# Fitting a minibinder to a PadR family regulator

How can a binder cover exposed aromatic rings while accommodating the acidic and basic side chains around them? That is the problem posed by this largely helical site on a PadR family transcriptional regulator from Flavobacteriia.

Target sequence: MDLKENEKKELDKLKIGQLVRSMMTIILERDLISEIEIQNLLKKDYSKFNFNVIFPILKKVDKKIPLKDNLLINGNPRYYAKPIENRKTEYLLTNEWKEYNREDFMNWLKRKVSDL

Starting minibinder, 79 residues: SLEEERKLLEEYFNNLKGNGTDDAAKDIIYVLQKPRFLKVYKEYPELKFKVVEEGKKVFPKYKKEFEKAEKNFLKKLKQ

Structure prediction before any mutation:
Amino acid sequence: MDLKENEKKELDKLKIGQLVRSMMTIILERDLISEIEIQNLLKKDYSKFNFNVIFPILKKVDKKIPLKDNLLINGNPRYYAKPIENRKTEYLLTNEWKEYNREDFMNWLKRKVSDL
Amino acid sequence: SLEEERKLLEEYFNNLKGNGTDDAAKDIIYVLQKPRFLKVYKEYPELKFKVVEEGKKVFPKYKKEFEKAEKNFLKKLKQ
Repeated sequence: MDLKENEKKELDKLKIGQLVRSMMTIILERDLISEIEIQNLLKKDYSKFNFNVIFPILKKVDKKIPLKDNLLINGNPRYYAKPIENRKTEYLLTNEWKEYNREDFMNWLKRKVSDL
Repeated sequence: SLEEERKLLEEYFNNLKGNGTDDAAKDIIYVLQKPRFLKVYKEYPELKFKVVEEGKKVFPKYKKEFEKAEKNFLKKLKQ
């Protein structure tokens, strides 16, 4: 992903939750990361060590249960309600973002998606 | 505990090493240098030395990056 300087300044104005939701929607819908990377984002250990978050970055939607139940871990909603599609699979994005996650997320973008 | 974190980090590094990709090497190098894990690496330095040695073998393109991560760690041990 090649961002102009003005676009980088606009990203800095977003709260981390808005930033992650916007960028991950683009990344997944436009298929900008590999299947291997998507599999990594489903893993708790990868998510913890790369992003400093508690739960996997992504979760596959289980169509056998109601969507609202897909959002839960131990009875609490840990995922944003709107699924994101990649290659015919629907994913949920974790909602557990704090400003201290910003550095890890931005570094991940630079490593995986584009020259930033 | 530090021991539990050491075990989880070891599993993480082993999984990425198994992938063998440039992306995996970049992830390993990033996590090796995170200040958040410095306590774990100081208590269990063999983890870091093993990851660096194996990383240089599996990811020869990134040999200098692994060597830099080790040098920076040795410098911090002297502080």

All structures and outcomes in this ranked series of variants are computed rather than measured. Each mutant is made from, and compared with, the reference: the best design so far, initially the starting one. Mutations are always in the binder and carry forward only where stated.

## The aromatic patch and its rim

Problem: Mutant 1 has methionine in place of Leu9 and leucine in place of Val31. Both original residues rest against target Phe49. What is the predicted effect on binding?

Solution: Negligible. Both replacements still meet Phe49, suggesting some tolerance for other hydrophobic shapes, although binder Asp27 loses contact with target Tyr46.

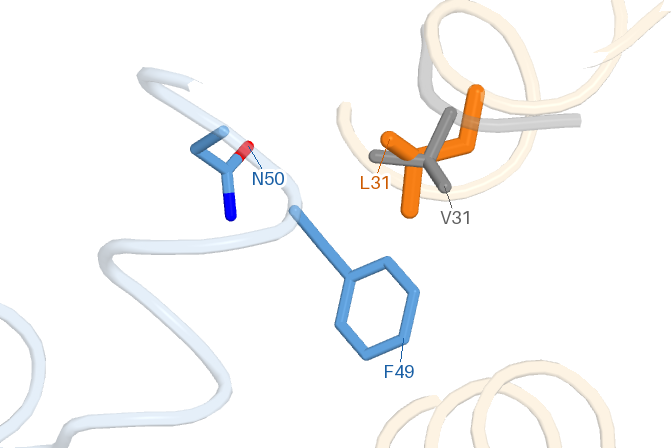
Leucine (orange) in place of Val31 (gray), with target Phe49 and Asn50 (blue). These views use one predicted model apiece and draw its polar contacts as dashes; only those that persist from model to model count as bonds in the text.

Problem: Mutant 2 has tyrosine in place of Asn15 and lysine in place of Leu16, neither of which steadily touches the target. Is predicted affinity enhanced?

Solution: No, it is comparable. Tyr15 grazes target Lys43, while Lys16 hydrogen-bonds to target Asn40 and lies against Tyr46. Binder Asp23 gains a salt bridge to target Lys112, but Asp27 loses its hydrogen bond to Tyr46, so gains and losses may cancel.

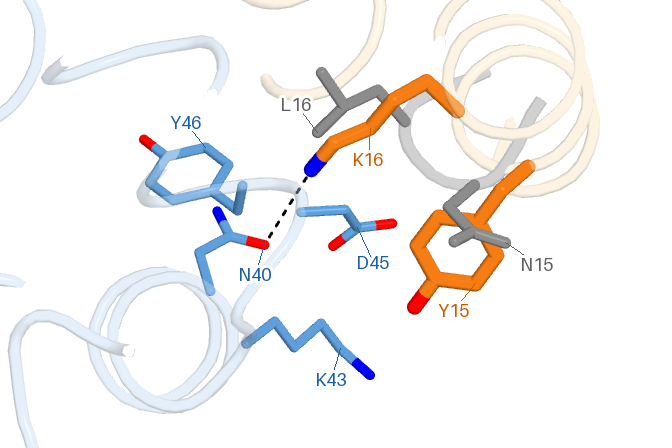
Tyrosine in place of Asn15 and lysine in place of Leu16, with target Asn40, Lys43, Asp45 and Tyr46.

## The aromatic patch and its charged neighbours

Problem: Mutant 3 has valine in place of Asp27, which forms salt bridges with target Arg111 and Lys112 and hydrogen-bonds to Tyr46, but lies near the like-charged Glu37. Does this favour binding or disfavour it?

Solution: The prediction disfavours it. No reliable bound arrangement emerges. Losing the polar partners probably costs more than relieving the repulsion gains.

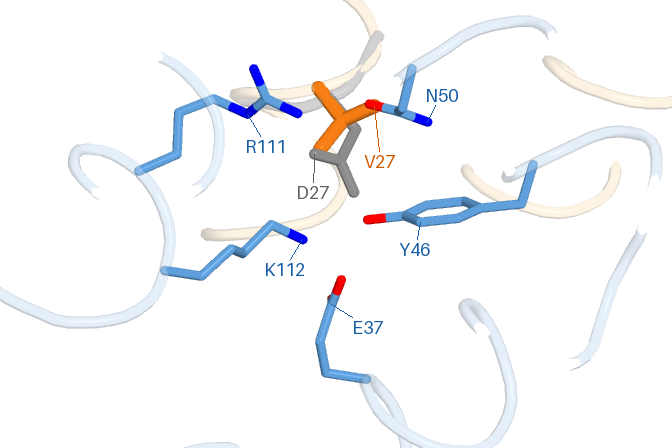
Valine in place of Asp27, overlaid on the reference pose, with target Glu37, Tyr46, Arg111 and Lys112.

Problem: Mutant 4 has asparagine in place of Leu16, which lacks a steady contact, and alanine in place of Val31, which touches target Phe49. Is the pair beneficial, detrimental or neutral?

Solution: Detrimental, as modelled, and the binder's placement becomes uncertain. Both mutations remove hydrophobic surface, so either could be responsible.

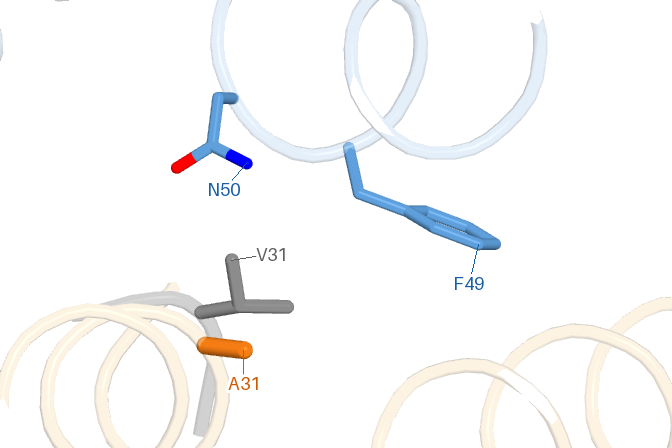
Alanine in place of Val31, with target Phe49 and Asn50.

Problem: Mutant 5 has valine in place of Leu8, which leans on target Phe49. Does this leave binding intact?

Solution: No, it impairs predicted binding, leaving no dependable contacts to inspect. Valine branches close to the backbone, a shape that may fit this spot in the first helix poorly.

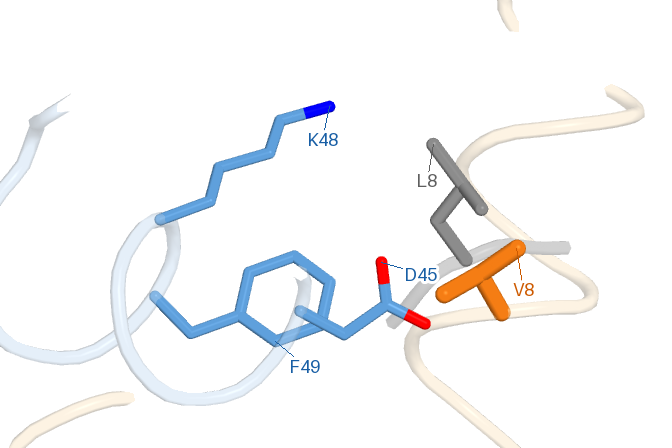
Valine in place of Leu8, with target Asp45, Lys48 and Phe49.

Problem: Mutant 6 has valine in place of Leu8, beside target Phe49, and proline in place of Asp27, the partner of target Tyr46, Arg111 and Lys112. Which word describes the predicted change in binding?

Solution: Decline. The complex cannot be modelled with confidence. Val8 is already unfavourable alone, and proline removes a charge and may distort the second helix.

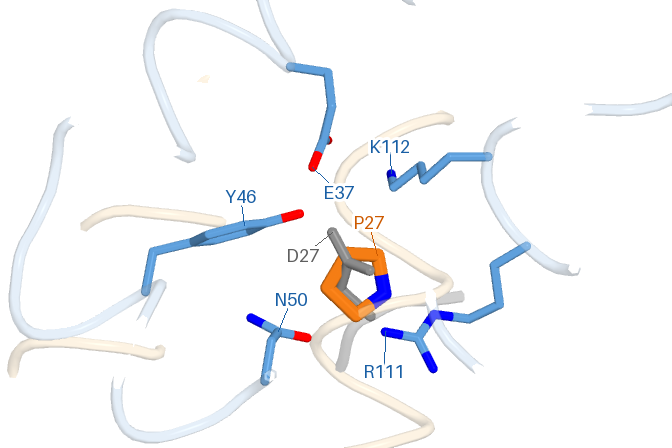
Proline in place of Asp27, with target Tyr46, Arg111 and Lys112.

Problem: Mutant 7 has aspartate in place of Glu11 and arginine in place of Lys26. The originals only brush target Asp45 and Arg111, respectively. Is computed affinity enhanced over the reference?

Solution: No, diminished, and the binding geometry is unclear. Both charges are preserved, and such light contacts do not explain the loss.

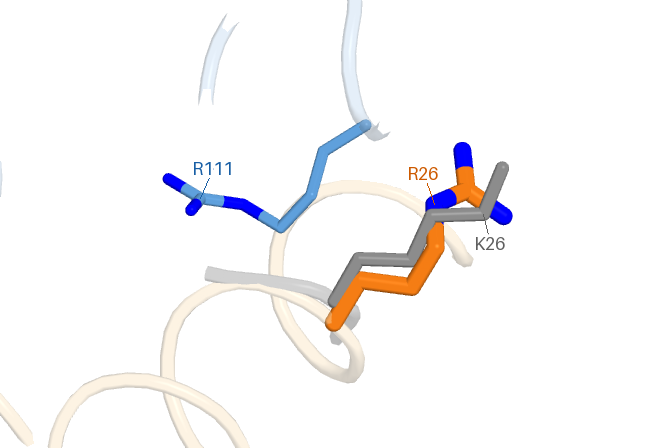
Arginine in place of Lys26, with target Arg111.

Problem: Mutant 8 has valine in place of Leu9, which touches target Phe49, and glutamate in place of Arg36, which hydrogen-bonds to the target's Lys48 backbone and meets Asn52. Is binding favoured or disfavoured?

Solution: Disfavoured in the prediction, with no trustworthy placement. Valine has less reach, and glutamate cannot donate arginine's hydrogen bond; either might matter.

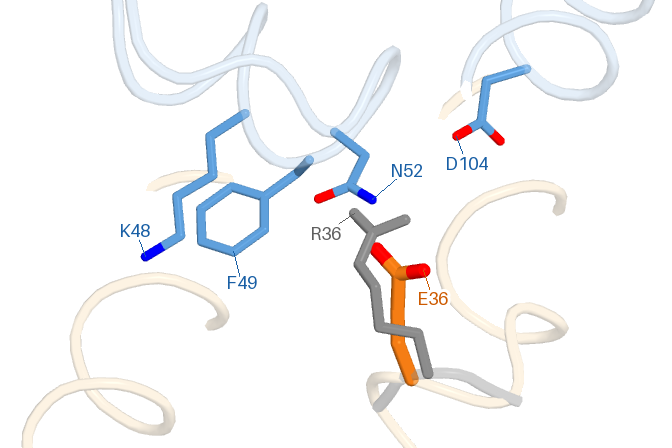
Glutamate in place of Arg36, overlaid on the reference pose, with target Lys48, Phe49, Asn52 and Asp104.

Problem: Mutant 9 has glutamine in place of Tyr30, which hydrogen-bonds to target Asp104 and lies along Asn107 and Arg111. Which label fits: beneficial, detrimental or neutral?

Solution: Detrimental, by computation. The new contacts are uncertain, but flexible glutamine probably cannot replace a broad ring that also holds a hydroxyl in position.

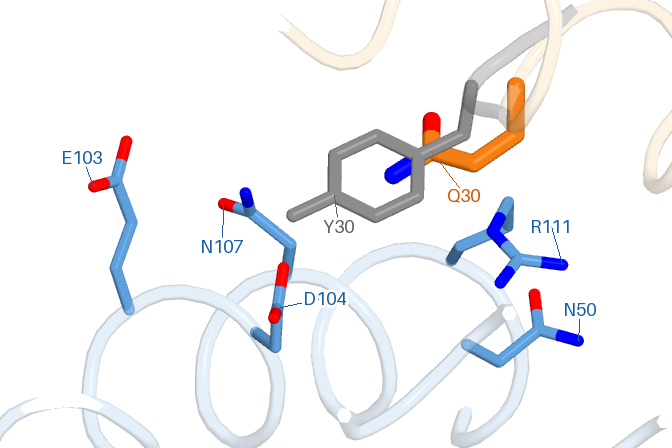
Glutamine in place of Tyr30, with target Asp104, Asn107 and Arg111.

Problem: Mutant 10 has leucine in place of Asp27, which sits near target Glu37 and engages Tyr46, Arg111 and Lys112. Does binding stay intact?

Solution: No, it is predicted to weaken, and no convincing complex forms. Leucine suits helices well, so the missing carboxylate is the likelier cause, as with valine here.

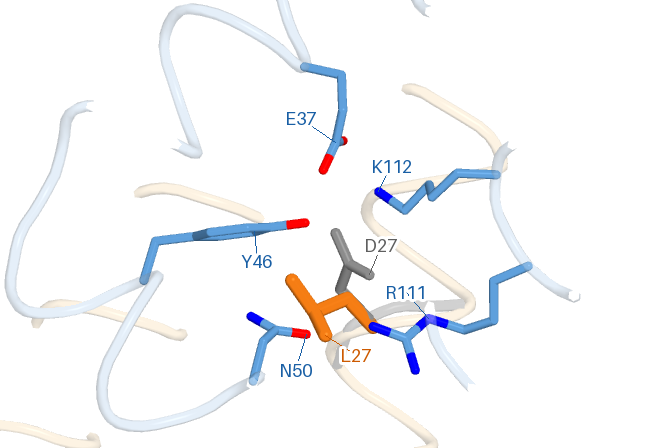
Leucine in place of Asp27, overlaid on the reference pose, with target Glu37, Tyr46, Arg111 and Lys112.

## The target's stretch from Lys43 to Asn52

Problem: Mutant 11 has lysine in place of both Tyr12 and Arg36. Tyr12 nestles against target Tyr46 and Phe49 and hydrogen-bonds to Asn50; Arg36 meets target Lys48 and Asn52. What happens to predicted binding?

Solution: Decline. The binder's position is unresolved. Exchanging a ring for a charge beside the target's aromatics is plausibly costly, though neither mutation is tested alone.

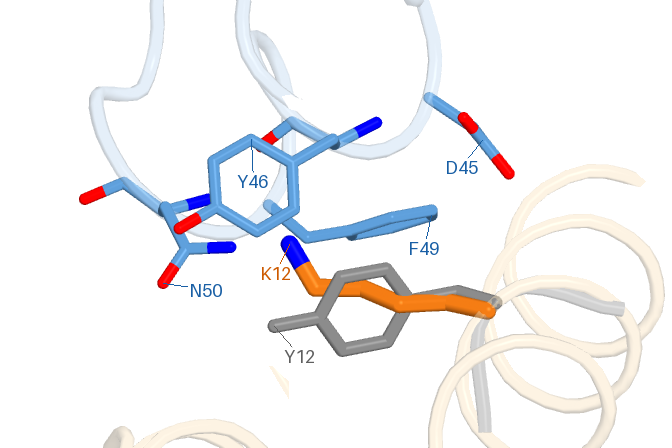
Lysine in place of Tyr12, overlaid on the reference pose, with target Tyr46, Phe49 and Asn50.

Problem: Mutant 12 has methionine in place of Asn15, which has no steady partner on the target. Does it show enhanced affinity?

Solution: No, predicted affinity is diminished, and the modelled complex is unreliable. The contacts offer no explanation, especially as mutant 2 accommodates tyrosine here.

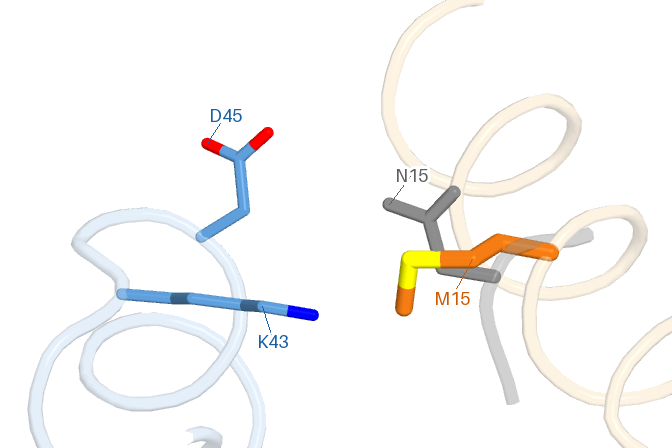
Methionine in place of Asn15, with target Lys43 and Asp45.

Problem: Mutant 13 has lysine in place of both Leu8 and Tyr12. Both originals touch target Phe49, and Tyr12 also engages Tyr46 and Asn50. Does the pair favour binding or disfavour it?

Solution: It disfavours predicted binding, and no clear arrangement emerges. Two added charges probably make a poor cover for an aromatic surface.

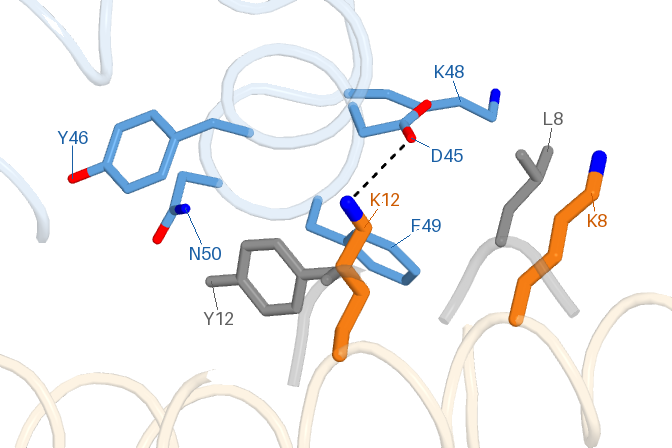
Lysine in place of Leu8 and Tyr12, with target Asp45, Tyr46, Lys48 and Phe49.

Problem: Mutant 14 has lysine in place of Tyr12, on the target's aromatic patch, and lysine in place of the binder's own Phe49, which has no steady target contact. Is this beneficial, detrimental or neutral?

Solution: Detrimental in the model, with the placement in doubt. Loss of the Tyr12 ring is again a suspect, though the other lysine could disturb the fold around the binder's fourth helix.

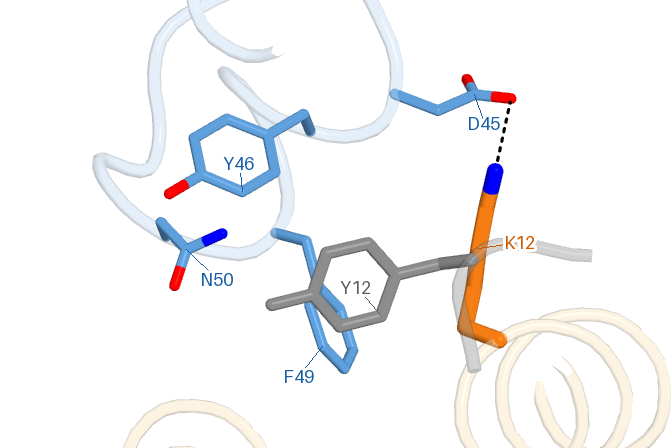
Lysine in place of Tyr12, with target Tyr46, Phe49 and Asn50.

Problem: Mutant 15 has asparagine in place of Arg36, which contacts the target's Lys48 backbone and Asn52, and isoleucine in place of Phe37, which rests on target Phe49. Is binding left intact?

Solution: Yes, and it is predicted to improve greatly, making this the new reference. Asn36 only skims Asn52, while Ile37 meets Phe49. Binder Asp27 gains a hydrogen bond to target Asn50, Val31 also reaches Asn50, and Tyr12 meets target Asp45, although Asp23 stops resting on target Lys112. Smaller side chains on the third helix may let the binder settle closer, but neither mutation can take sole credit.

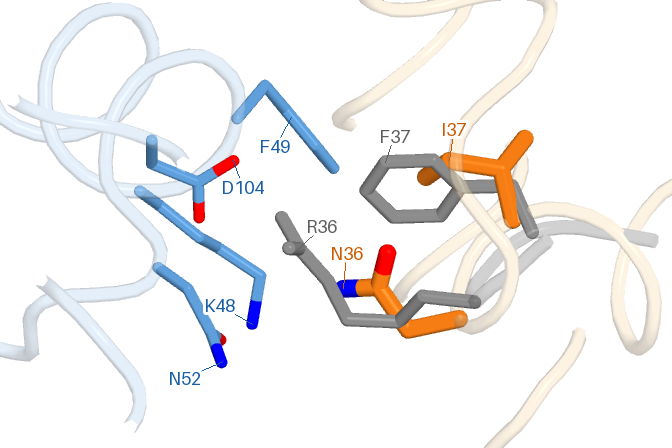
Asparagine in place of Arg36 and isoleucine in place of Phe37, with target Lys48, Phe49 and Asn52.

## Along the binder's first helix

Problem: Mutant 16 has glycine in place of Leu8, which lies against target Phe49, and threonine in place of Glu11, which grazes target Asp45. What verdict describes the predicted effect on binding?

Solution: Improvement, and both mutations join the reference. Gly8 lightly touches Asp45 and Phe49, Thr11 brushes Asp45, and binder Glu5 gains a salt bridge to target Lys48. Less bulk may permit that pairing, or removing a negative charge near Asp45 may help.

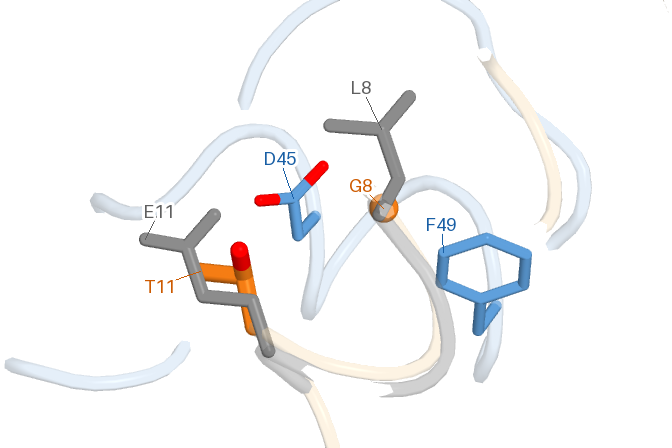
Glycine in place of Leu8 and threonine in place of Glu11, with target Asp45 and Phe49.

Problem: Mutant 17 has glutamine in place of Asn19, which makes only glancing contact with target Ile36 and Asn40. Is predicted affinity enhanced over the reference?

Solution: Yes, enhanced, and the mutation carries forward. Gln19 lies against Ile36 and hydrogen-bonds to Asn40, probably because an extra methylene extends its reach. Binder Asp23 and Lys26 also settle against target Lys112 and Arg111, respectively.

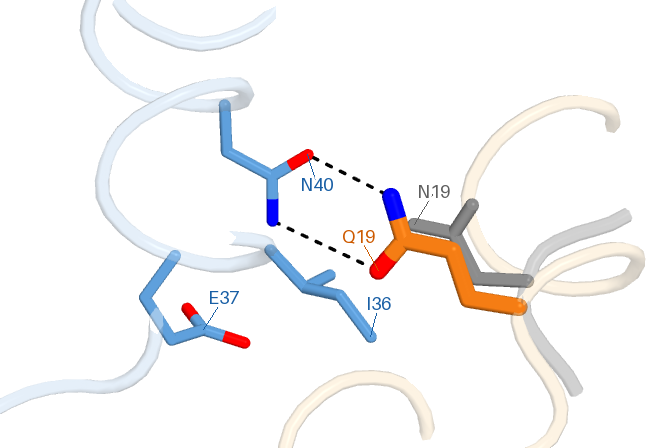
Glutamine in place of Asn19, with target Ile36, Glu37 and Asn40.

Problem: Mutant 18 has valine in place of Leu16, which in this reference touches target Tyr46. Is binding favoured or disfavoured?

Solution: Disfavoured, as computed. Val16 still meets Tyr46 and binder Ile37 firms up its contact with target Phe49, but Asp23 loses a backbone hydrogen bond to target Lys112, and Lys26 slips from target Arg111. The shorter, branched side chain may shift how the binder sits.

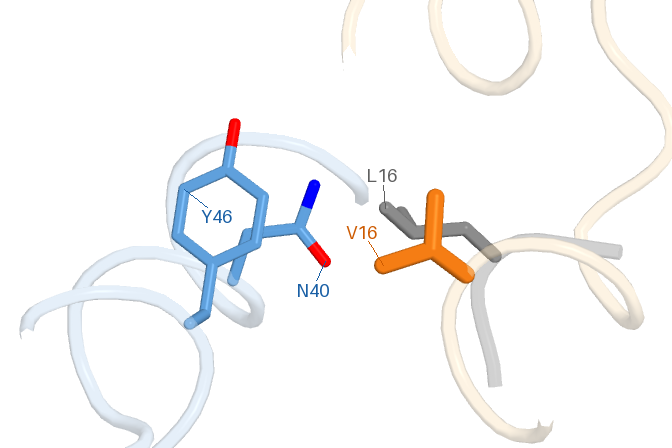
Valine in place of Leu16, with target Asn40 and Tyr46.

Problem: Mutant 19 has leucine in place of Glu5, which pairs with target Lys48, and asparagine in place of Gln19, which engages target Ile36 and Asn40. Beneficial, detrimental or neutral?

Solution: Strongly detrimental to predicted binding. Leu5 reaches target Phe49 but gives up the salt bridge, and Asn19 merely grazes its partners. Undoing the gain of mutant 17 probably explains part of the drop, and the lost charge pair may add to it.

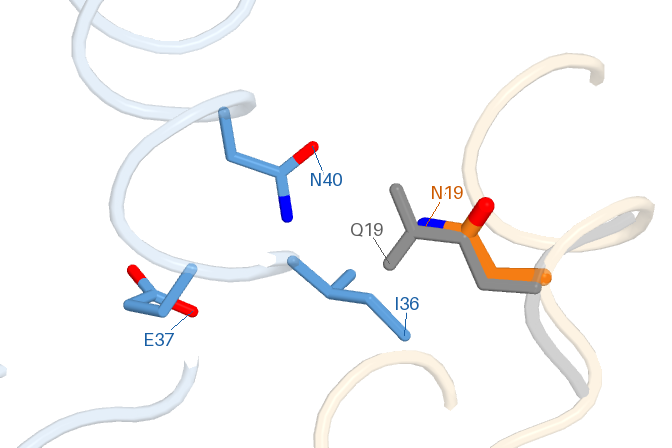
Asparagine in place of Gln19, with target Ile36, Glu37 and Asn40.

## The whole interface

The best design is mutant 17, which has a confidently modelled interface and is predicted to bind far better than the start. It carries Gly8, Thr11, Gln19, Asn36 and Ile37.

Final sequence: SLEEERKGLETYFNNLKGQGTDDAAKDIIYVLQKPNILKVYKEYPELKFKVVEEGKKVFPKYKKEFEKAEKNFLKKLKQ

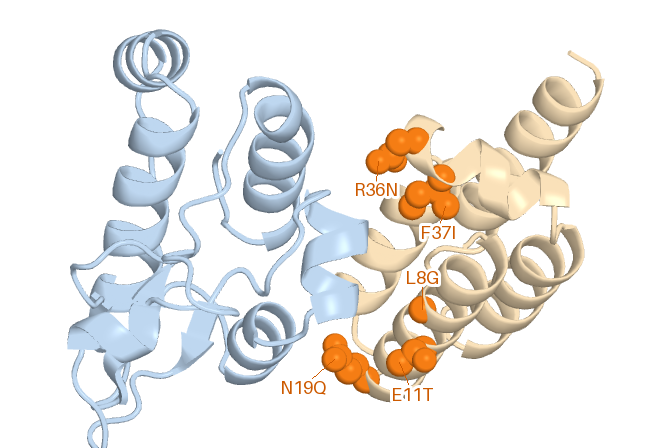
The final complex, with the target pale blue, the binder pale orange and side chains that differ from the start as orange spheres.

The predictions favour a hydrophobic cover for target Tyr46 and Phe49, supplied by binder Leu9, Tyr12, Leu16 and Val31, with Tyr12 also hydrogen-bonding to target Asn50. Around it they favour matched polar groups on the binder: a carboxylate at 27 for target Arg111 and Lys112, tyrosine at 30 for target Asp104 and Arg111, and an amide at 19 long enough to reach target Asn40. Binder Glu5 and Lys34 add salt bridges to target Lys48 and Asp104, though neither is tested alone.

They also favour two pairs of smaller binder residues, Asn36 with Ile37 and Gly8 with Thr11. They argue against nonpolar residues at 27, valine at 8 or 16, methionine at 15, glutamine at 30 and, on the evidence of double mutants only, lysine at 12.